The target is a PaaI family thioesterase from a Gammaproteobacteria bacterium, possibly a single domain of the full protein. The site considered here is a largely helical surface bordered by loops, and the binder is a 123-residue nanobody.

Target sequence: MRDEQRRSLDGLRARAITIPMPQADRDKWAGGFNQLAAMQHFGATLDLADDKLVRVVLPKVEDHHRGGLGTSAVNGAVIAGMFDCALGVAGVMQFPRQRTGTVELSIKLLRPVVGDTLEFYAVAIKSSKAIAFAESELFSGGRLCALATGMVAIASDRDWAAVP

Starting nanobody: QVQLVESGGGLVQAGGSLRLSCAASGRISSNSVMGWFRQAPGKERESVAAIYVGSGNTHYADSVKGRFTISRDNSKNTVYLQMNSLKPEDTAVYYCAASDNPLYLDLDDFAYWGQGTQVTVSS

This is the structural model for those sequences.
């Protein structure tokens, strides 16, 4: 199971472009990101130690993460929110010090997620002047459970200047 | 928009204590960082302490660790700096500051500043 995950992540890394930020700066950025209310609410942790892979972990799935449509599986809204987080980070890392937003998010749920730990890995696969294209994979217990793609774009300055 | 107003500065003897307050008006989001900076005459403004609004985690400059405590009262939208065991070297204008982007916390990333409160520590 761990070997299957490692092989899949090697493939993801092979398609990835490099995060254009030194490791010390990535670690500092991740430290601040982990203080955000959304990360605290999910109970999740961002790790940017790798120069290509964004890693977002939910180390302990709790009851409030489960229960979509009367099941014990992790709720699809939680999965979608955490993919947005992982893909968004993969995108914004291509545009240091700029505001970005997710403009496209597509998710394929391959199987119910019943494990106690979630691991989301994301990479940017292409970056243009104003848009990054990202891919992400969700593992639980070493098993691939979901796939996602996303587009992350530099935000328009007029509308974003009004947001506190 | 956020407005920050400091209070609690003054003159105190070395070894004494002061408590600074920073009242915020306007919206302080759970993604904000609030903190204290100081500037002594002829020196650059330096970070003293910070608190992450969302997590409640704190950070301190080495020169004040163990003597200063930053805290926040969410119900009053107020940040405090408890300064104990004060030294003449702590003499400075103390500024409250806030950033709504905790991802970049250099001095230039703090968008909101108070007018400052003078702290003078006599020997």
């Amino acid at each position: 199971m761990r070997d299957e995950q490692r092989r899949s992540l090697d493939g993801l890394r092979a398609r990835a472009i490099t995060i254009p930020m030194p490791q010390a700066d990535r670690d500092k950025w991740a430290g601040g990101f982990n203080q955000l209310a959304a990360m605290q609410h999910f109970g999740a942790t961002l790790d940017l130690a790798d120069d290509k892979l964004v890693r977002v972990v939910l180390p302990k799935v709790e009851d409030h993460h489960r229960g979509g449509l009367g099941t014990s599986a992790v709720n699809g809204a939680v999965i979608a929110g955490m993919f947005d987080c992982a893909l968004g980070v993969a995108g914004v890392m291509q545009f240091p010090r700029q505001r970005t937003g997710t403009v496209e998010l597509s998710i394929k749920l391959l199987r119910p997620v019943v494990g106690d730990t979630l691991e989301f890995y994301a990479v940017a696969i292409k970056s243009s002047k104003a848009i990054a294209f990202a891919e992400s994979e969700l593992f639980s217990g070493g098993r691939l459970c979901a796939l996602a793609t996303g587009m992350v774009a530099i935000a328009s300055d007029r509308d974003w200047a009004a947001v506190p | 928009q956020v407005q920050l107003v400091e209070s609690g500065g003054g003159l105190v003897q070395a070894g004494g204590s002061l408590r600074l307050s920073c009242a915020a008006s306007g919206r302080i989001s759970s993604n904000s960082v609030m903190g204290w900076f100081r500037q002594a005459p002829g020196k650059e403004r330096e970070s003293v302490a910070a608190i992450y609004v969302g997590s409640g985690n704190t950070h301190y400059a080495d020169s004040v660790k163990g003597r200063f405590t930053i805290s926040r009262d969410n119900s009053k939208n107020t940040v405090y700096l408890q300064m104990n065991s004060l030294k003449p070297e702590d003499t400075a204008v103390y500024y409250c500051a806030a950033s709504d982007n905790p991802l970049y916390l250099d001095l230039d990333d703090f968008a909101y500043w108070g007018q400052g409160t003078q702290v003078t520590v006599s020997s």

Residues are numbered sequentially along each chain, not by an antibody scheme. All structures and changes in binding are computed predictions, not measurements. Each candidate is built on, and compared with, the best design so far, called the reference.

## Candidate 1: G54H and S55H

Two histidines replace Gly54 and Ser55 in the binder's CDR2. The starting design cannot be placed reliably on the target, so neither residue has known contacts. Bearing these substitutions, the binder is predicted to bind less strongly. Its placement remains uncertain, leaving no contacts to explain the decline, and the starting design stays the reference.

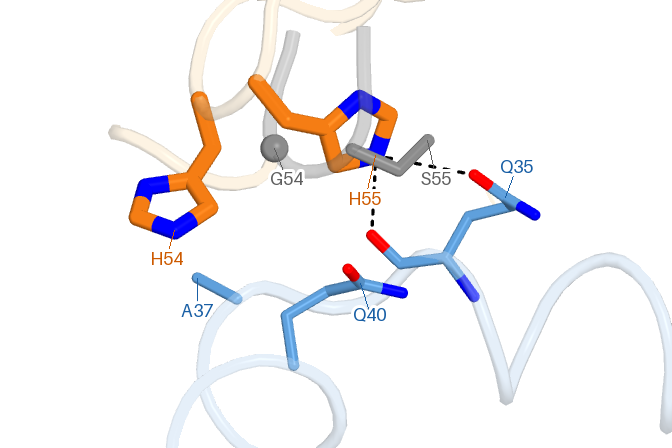
G54H and S55H near the target's Gln35, Ala37 and Gln40, with old side chains in gray, new ones in orange and target residues in blue. Each close-up shows one of several predicted models, with close polar atoms joined by dashes; the description keeps to bonds found in a majority of the models.

## Candidate 2: L103M

Leu103 in the binder's CDR3, likewise without known contacts, becomes methionine. In the model, L103M seems to enhance affinity greatly. A well-defined complex appears, with Met103 resting against the target's Trp29, Gly32, Phe33 and Leu36. The unbranched, flexible side chain probably fits this hydrophobic patch better than leucine's forked one. This candidate becomes the reference.

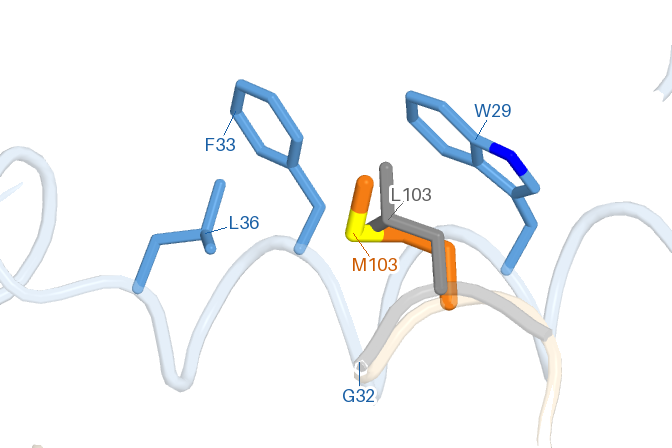
L103M beside the target's Trp29, Gly32, Phe33 and Leu36.

## Candidate 3: N31D and G54F

The binder's Asn31, in CDR1, lies against the target's Leu36 and hydrogen-bonds to the backbone of Ala37, while Gly54 only grazes the target's Gln35 and Gln40. Together, N31D and G54F are likely an improvement in predicted binding.

Asp31 preserves the asparagine's contacts, and Phe54 covers the target's Ala37, Gln40 and His41. The binder's Tyr52 and Asn57 also gain contact with the target's Gly32 and Gln35, respectively. The added ring surface is a plausible cause, although this candidate cannot separate the two mutations. Both are carried forward.

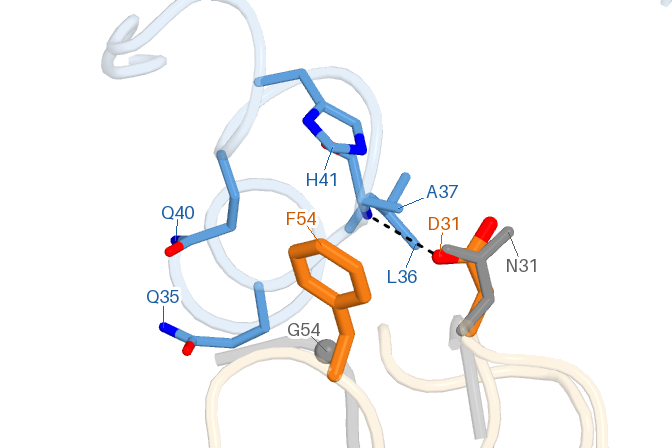
N31D and G54F with the target's Gln35, Leu36, Ala37, Gln40 and His41.

## Candidate 4: R27T, Y104F and D109G

The binder's Arg27, in CDR1, has no lasting contact with the target. In CDR3, Tyr104 packs against the target's Trp29 and Arg97, hydrogen-bonding to the former and to the backbone of the latter, and Asp109 forms a salt bridge with Arg97. All told, the R27T, Y104F and D109G variant is expected to bind more weakly.

Phe104 retains the packing without the hydrogen bonds, Thr27 and Gly109 make no stable contact, and the binder's Met103 loses the target's Leu36. The missing polar interactions may be responsible, but the cost cannot be assigned to one mutation. None is kept.

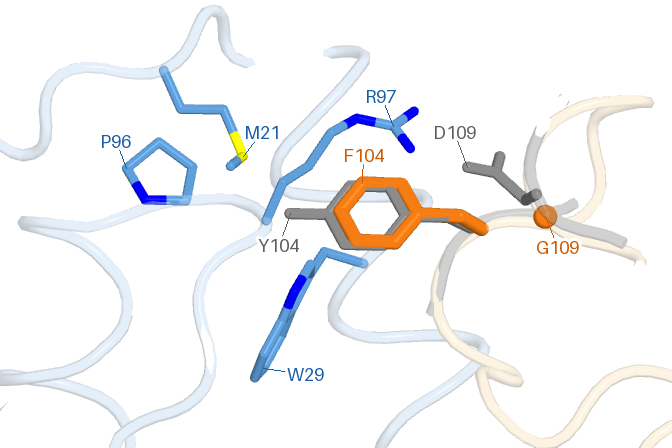
Y104F and D109G near the target's Met21, Trp29, Pro96 and Arg97.

## Candidate 5: F54N

Asparagine replaces the binder's Phe54, which lies across the target's Ala37, Gln40 and His41. Should F54N be adopted, the model expects the target to be held more weakly. Asn54 still touches Ala37 and adds a hydrogen bond to the backbone of the target's Gln35, but loses Gln40 and His41. That bond apparently cannot repay the lost ring surface, and Phe54 stays.

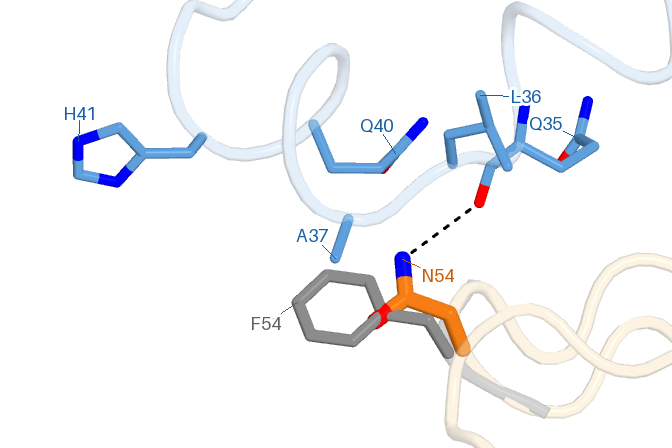
F54N among the target's Gln35, Leu36, Ala37, Gln40 and His41.

## Candidate 6: S32G

The mutation removes the side chain of the binder's Ser32, a CDR1 residue with no persistent target contact. The predicted effect on the binder's hold is to loosen it.

Gly32 of the binder makes no contact either, yet CDR3 is affected. Its Pro102 loses the target's Leu36, and its Tyr104 gives up both hydrogen bonds while gaining contact with the target's Met21. Serine may support the neighboring loop in a way that flexible glycine cannot. The reference is unchanged.

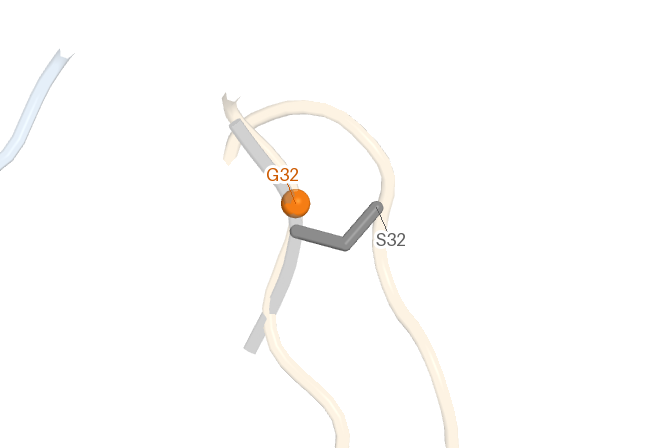
S32G, with no target residue close enough to be drawn.

## Candidate 7: Y52N

The binder's Tyr52, in CDR2, sits against the target's Gly32 and Gln35. Bearing the Y52N substitution, the binder is predicted to bind far less strongly. The complex can no longer be modelled with confidence. Helical glycines leave shallow surfaces that a flat ring can cover, and a short polar amide is probably a poor substitute here. Tyr52 is retained.

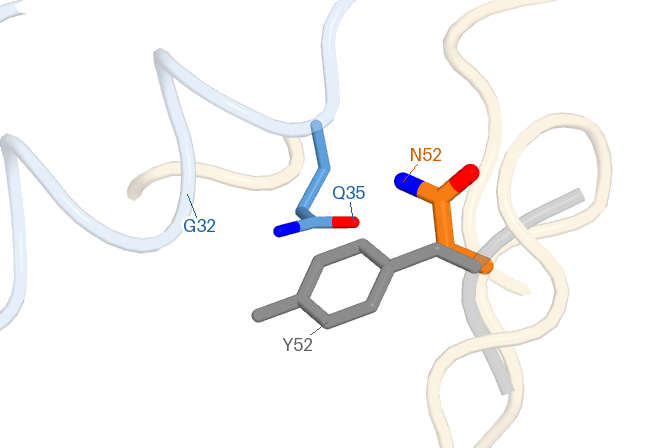
Y52N beside the target's Gly32 and Gln35.

## Candidate 8: F54V

Valine takes the place of the binder's Phe54 and its ring, which spans the target's Ala37, Gln40 and His41. F54V seems to diminish the computed affinity. Val54 reaches Ala37 and Gln40 but not His41, and the binder's Tyr52 loses the target's Gly32. A small hydrophobic group appears insufficient, and the mutation is dropped.

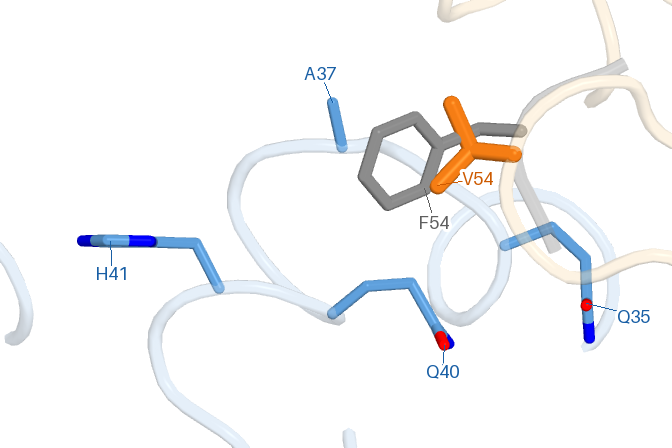
F54V with the target's Gln35, Ala37, Gln40 and His41.

## Candidate 9: Y104F

Made alone, this mutation removes only the hydroxyl of the binder's Tyr104, the residue hydrogen-bonded to the target's Trp29 and Arg97 backbone. Y104F is likely a setback for predicted binding. The ring still packs against both residues, but both bonds disappear. The hydroxyl therefore seems to contribute in its own right, which could explain at least part of the result for candidate 4. Tyrosine stays.

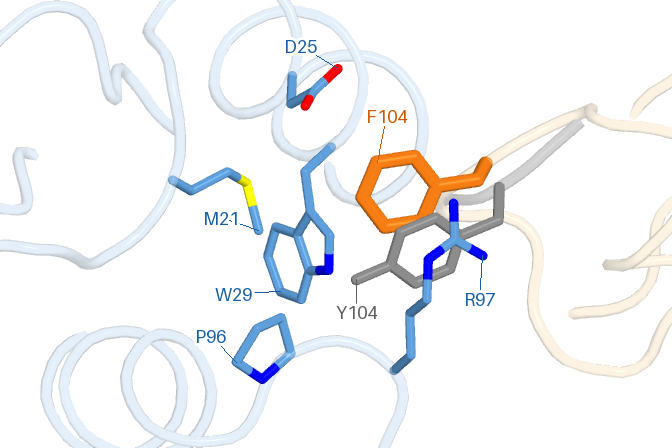
Y104F near the target's Met21, Asp25, Trp29, Pro96 and Arg97.

## Candidate 10: N57F

The binder's Asn57, in CDR2, both touches and hydrogen-bonds to the target's Gln35. All told, the N57F variant is predicted to bind about as well as the reference. Phe57 keeps the packing and forfeits the bond. Either the bond is worth little or the larger surface offsets its loss. The reference keeps Asn57.

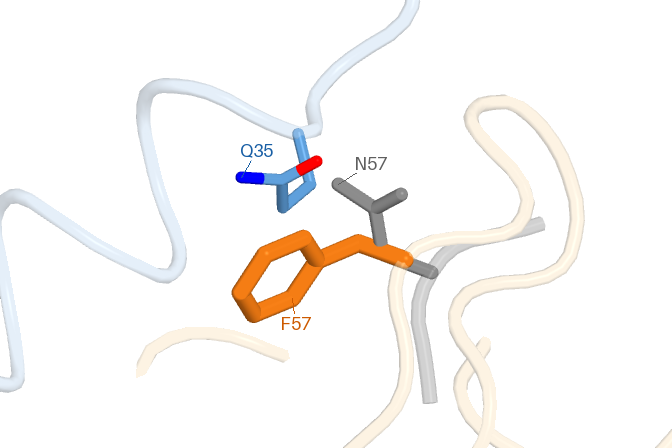
N57F beside the target's Gln35.

## Candidate 11: Y52F

This mutation strips the hydroxyl from the binder's Tyr52, which contacts the target's Gly32 and Gln35. Should Y52F be adopted, the target is expected to be held about equally tightly. Phe52 stays against Gln35, although the Gly32 contact lapses. Read alongside Y52N, this suggests that the ring matters, while the hydroxyl and the glycine contact are dispensable. The reference stands.

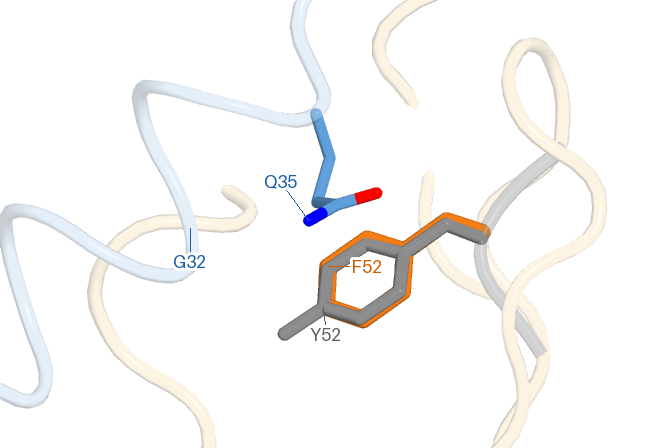
Y52F next to the target's Gly32 and Gln35.

## Candidate 12: Y104G

Here the whole side chain of the binder's Tyr104, with its packing and hydrogen bonding to the target's Trp29 and Arg97, is removed. The modelled hold on the target becomes much looser. Gly104 has no stable contact, and the binder's Asp109 loses its salt bridge to Arg97. The loss exceeds that of Y104F, suggesting that the ring provides packing and may also steady the surrounding CDR3. The mutation is discarded.

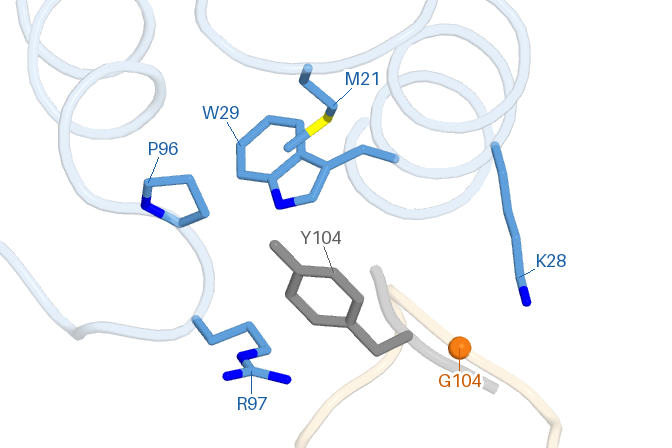
Y104G near the target's Met21, Lys28, Trp29, Pro96 and Arg97.

## Candidate 13: F54L

Leucine now replaces the binder's Phe54, over the target's Ala37, Gln40 and His41. Bearing F54L, the binder is computed to bind less strongly. Leu54 keeps Ala37 and Gln40, while the binder's Asn57 stops packing against the target's Gln35. Like asparagine and valine, leucine misses His41, so the reach and flat face of phenylalanine probably underlie its advantage. Phe54 remains.

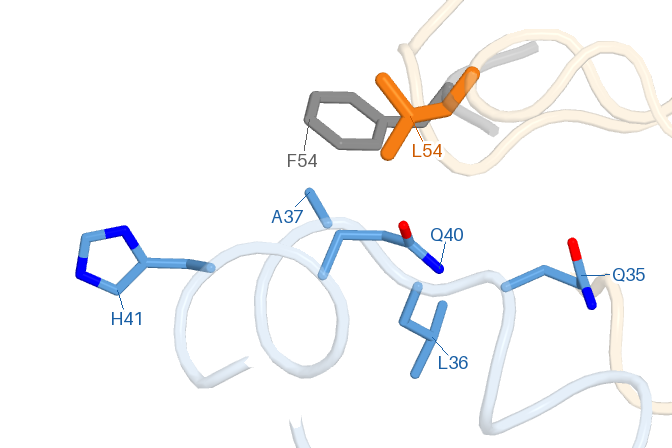
F54L among the target's Gln35, Leu36, Ala37, Gln40 and His41.

## Candidate 14: S55Q

The binder's Ser55, which hydrogen-bonds to the target's Gln35, becomes glutamine. S55Q seems to diminish the predicted affinity sharply.

Gln55 bonds to the backbone of Gln35 and packs against both that residue and the target's Gln40. However, the binder's Phe54 loses the target's Gln40 and His41, and Tyr52 loses the target's Gly32. The longer side chain probably gains its contacts by displacing its aromatic neighbors, and it is not adopted.

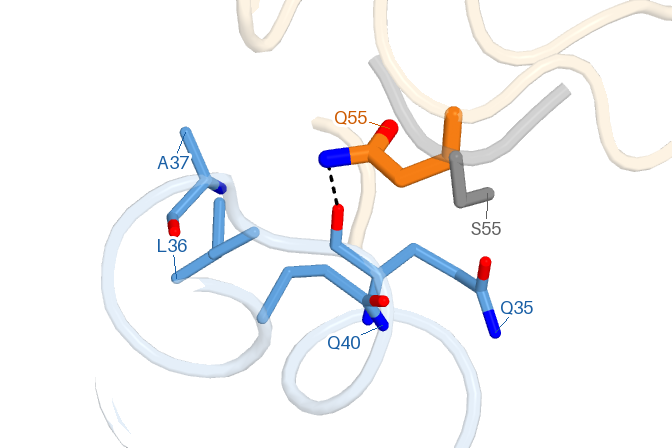
S55Q with the target's Gln35, Leu36, Ala37 and Gln40.

## Candidate 15: S55T, L107P and D109N

The binder's Ser55 hydrogen-bonds to the target's Gln35. In CDR3, Leu107 has no lasting target contact, and Asp109 pairs with the target's Arg97. By the model's estimate, S55T, L107P and D109N together are likely an improvement.

Thr55 keeps the hydrogen bond and adds packing against the target's Gln35 and Gln40, without dislodging Phe54. Pro107 makes no stable contact, and Asn109 only brushes Arg97. The binder's Asn57 loses its packing on Gln35, and Met103 its contact with the target's Leu36. Threonine's compact methyl group may help, and proline may stiffen CDR3, but neither is tested alone. All three mutations are carried forward.

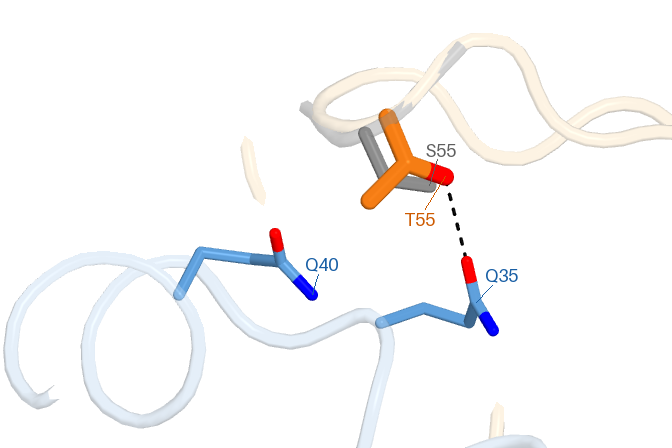
S55T beside the target's Gln35 and Gln40.

## What the target wants from a binder

Candidate 15 is the best design overall, carrying N31D, G54F, S55T, L103M, L107P and D109N. Its interface is modelled with confidence, and it is predicted to bind far better than the starting nanobody.

Final sequence: QVQLVESGGGLVQAGGSLRLSCAASGRISSDSVMGWFRQAPGKERESVAAIYVFTGNTHYADSVKGRFTISRDNSKNTVYLQMNSLKPEDTAVYYCAASDNPMYLDPDNFAYWGQGTQVTVSS

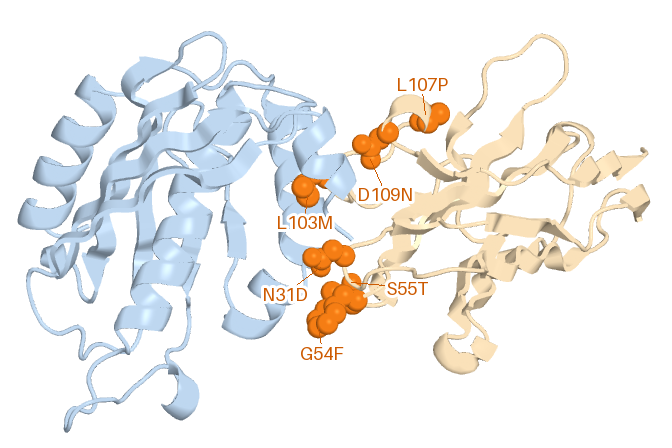
The final complex, with the target in pale blue, the binder in pale orange and side chains that differ from the start as orange spheres.

In the binder's CDR3, the predictions favor methionine at 103, against the target's Trp29, Gly32 and Phe33, and tyrosine at 104, offering both ring and hydroxyl to Trp29 and Arg97. The binder's Asp100 and Asp106 form salt bridges with the target's Arg99 and Arg97, and Pro102 touches Leu36, though these three positions are never varied. The salt bridge from position 109 appears dispensable, at least alongside S55T and L107P.

In CDR2, the predictions favor an aromatic ring at 52 against the target's Gln35, phenylalanine at 54 spanning Ala37, Gln40 and His41, and a small hydroxyl-bearing residue at 55 bonded to Gln35. Position 57 accepts asparagine or phenylalanine. In CDR1, asparagine and aspartate at 31 make the same contacts with the target's Leu36 and Ala37.

The predictions disfavor shrinking the binder's aromatic residues at 52, 54 or 104, removing the hydroxyl at 104, and placing a long side chain such as glutamine at 55. They also disfavor glycine at the binder's position 32, where a residue with no steady target contact still appears to support the interface.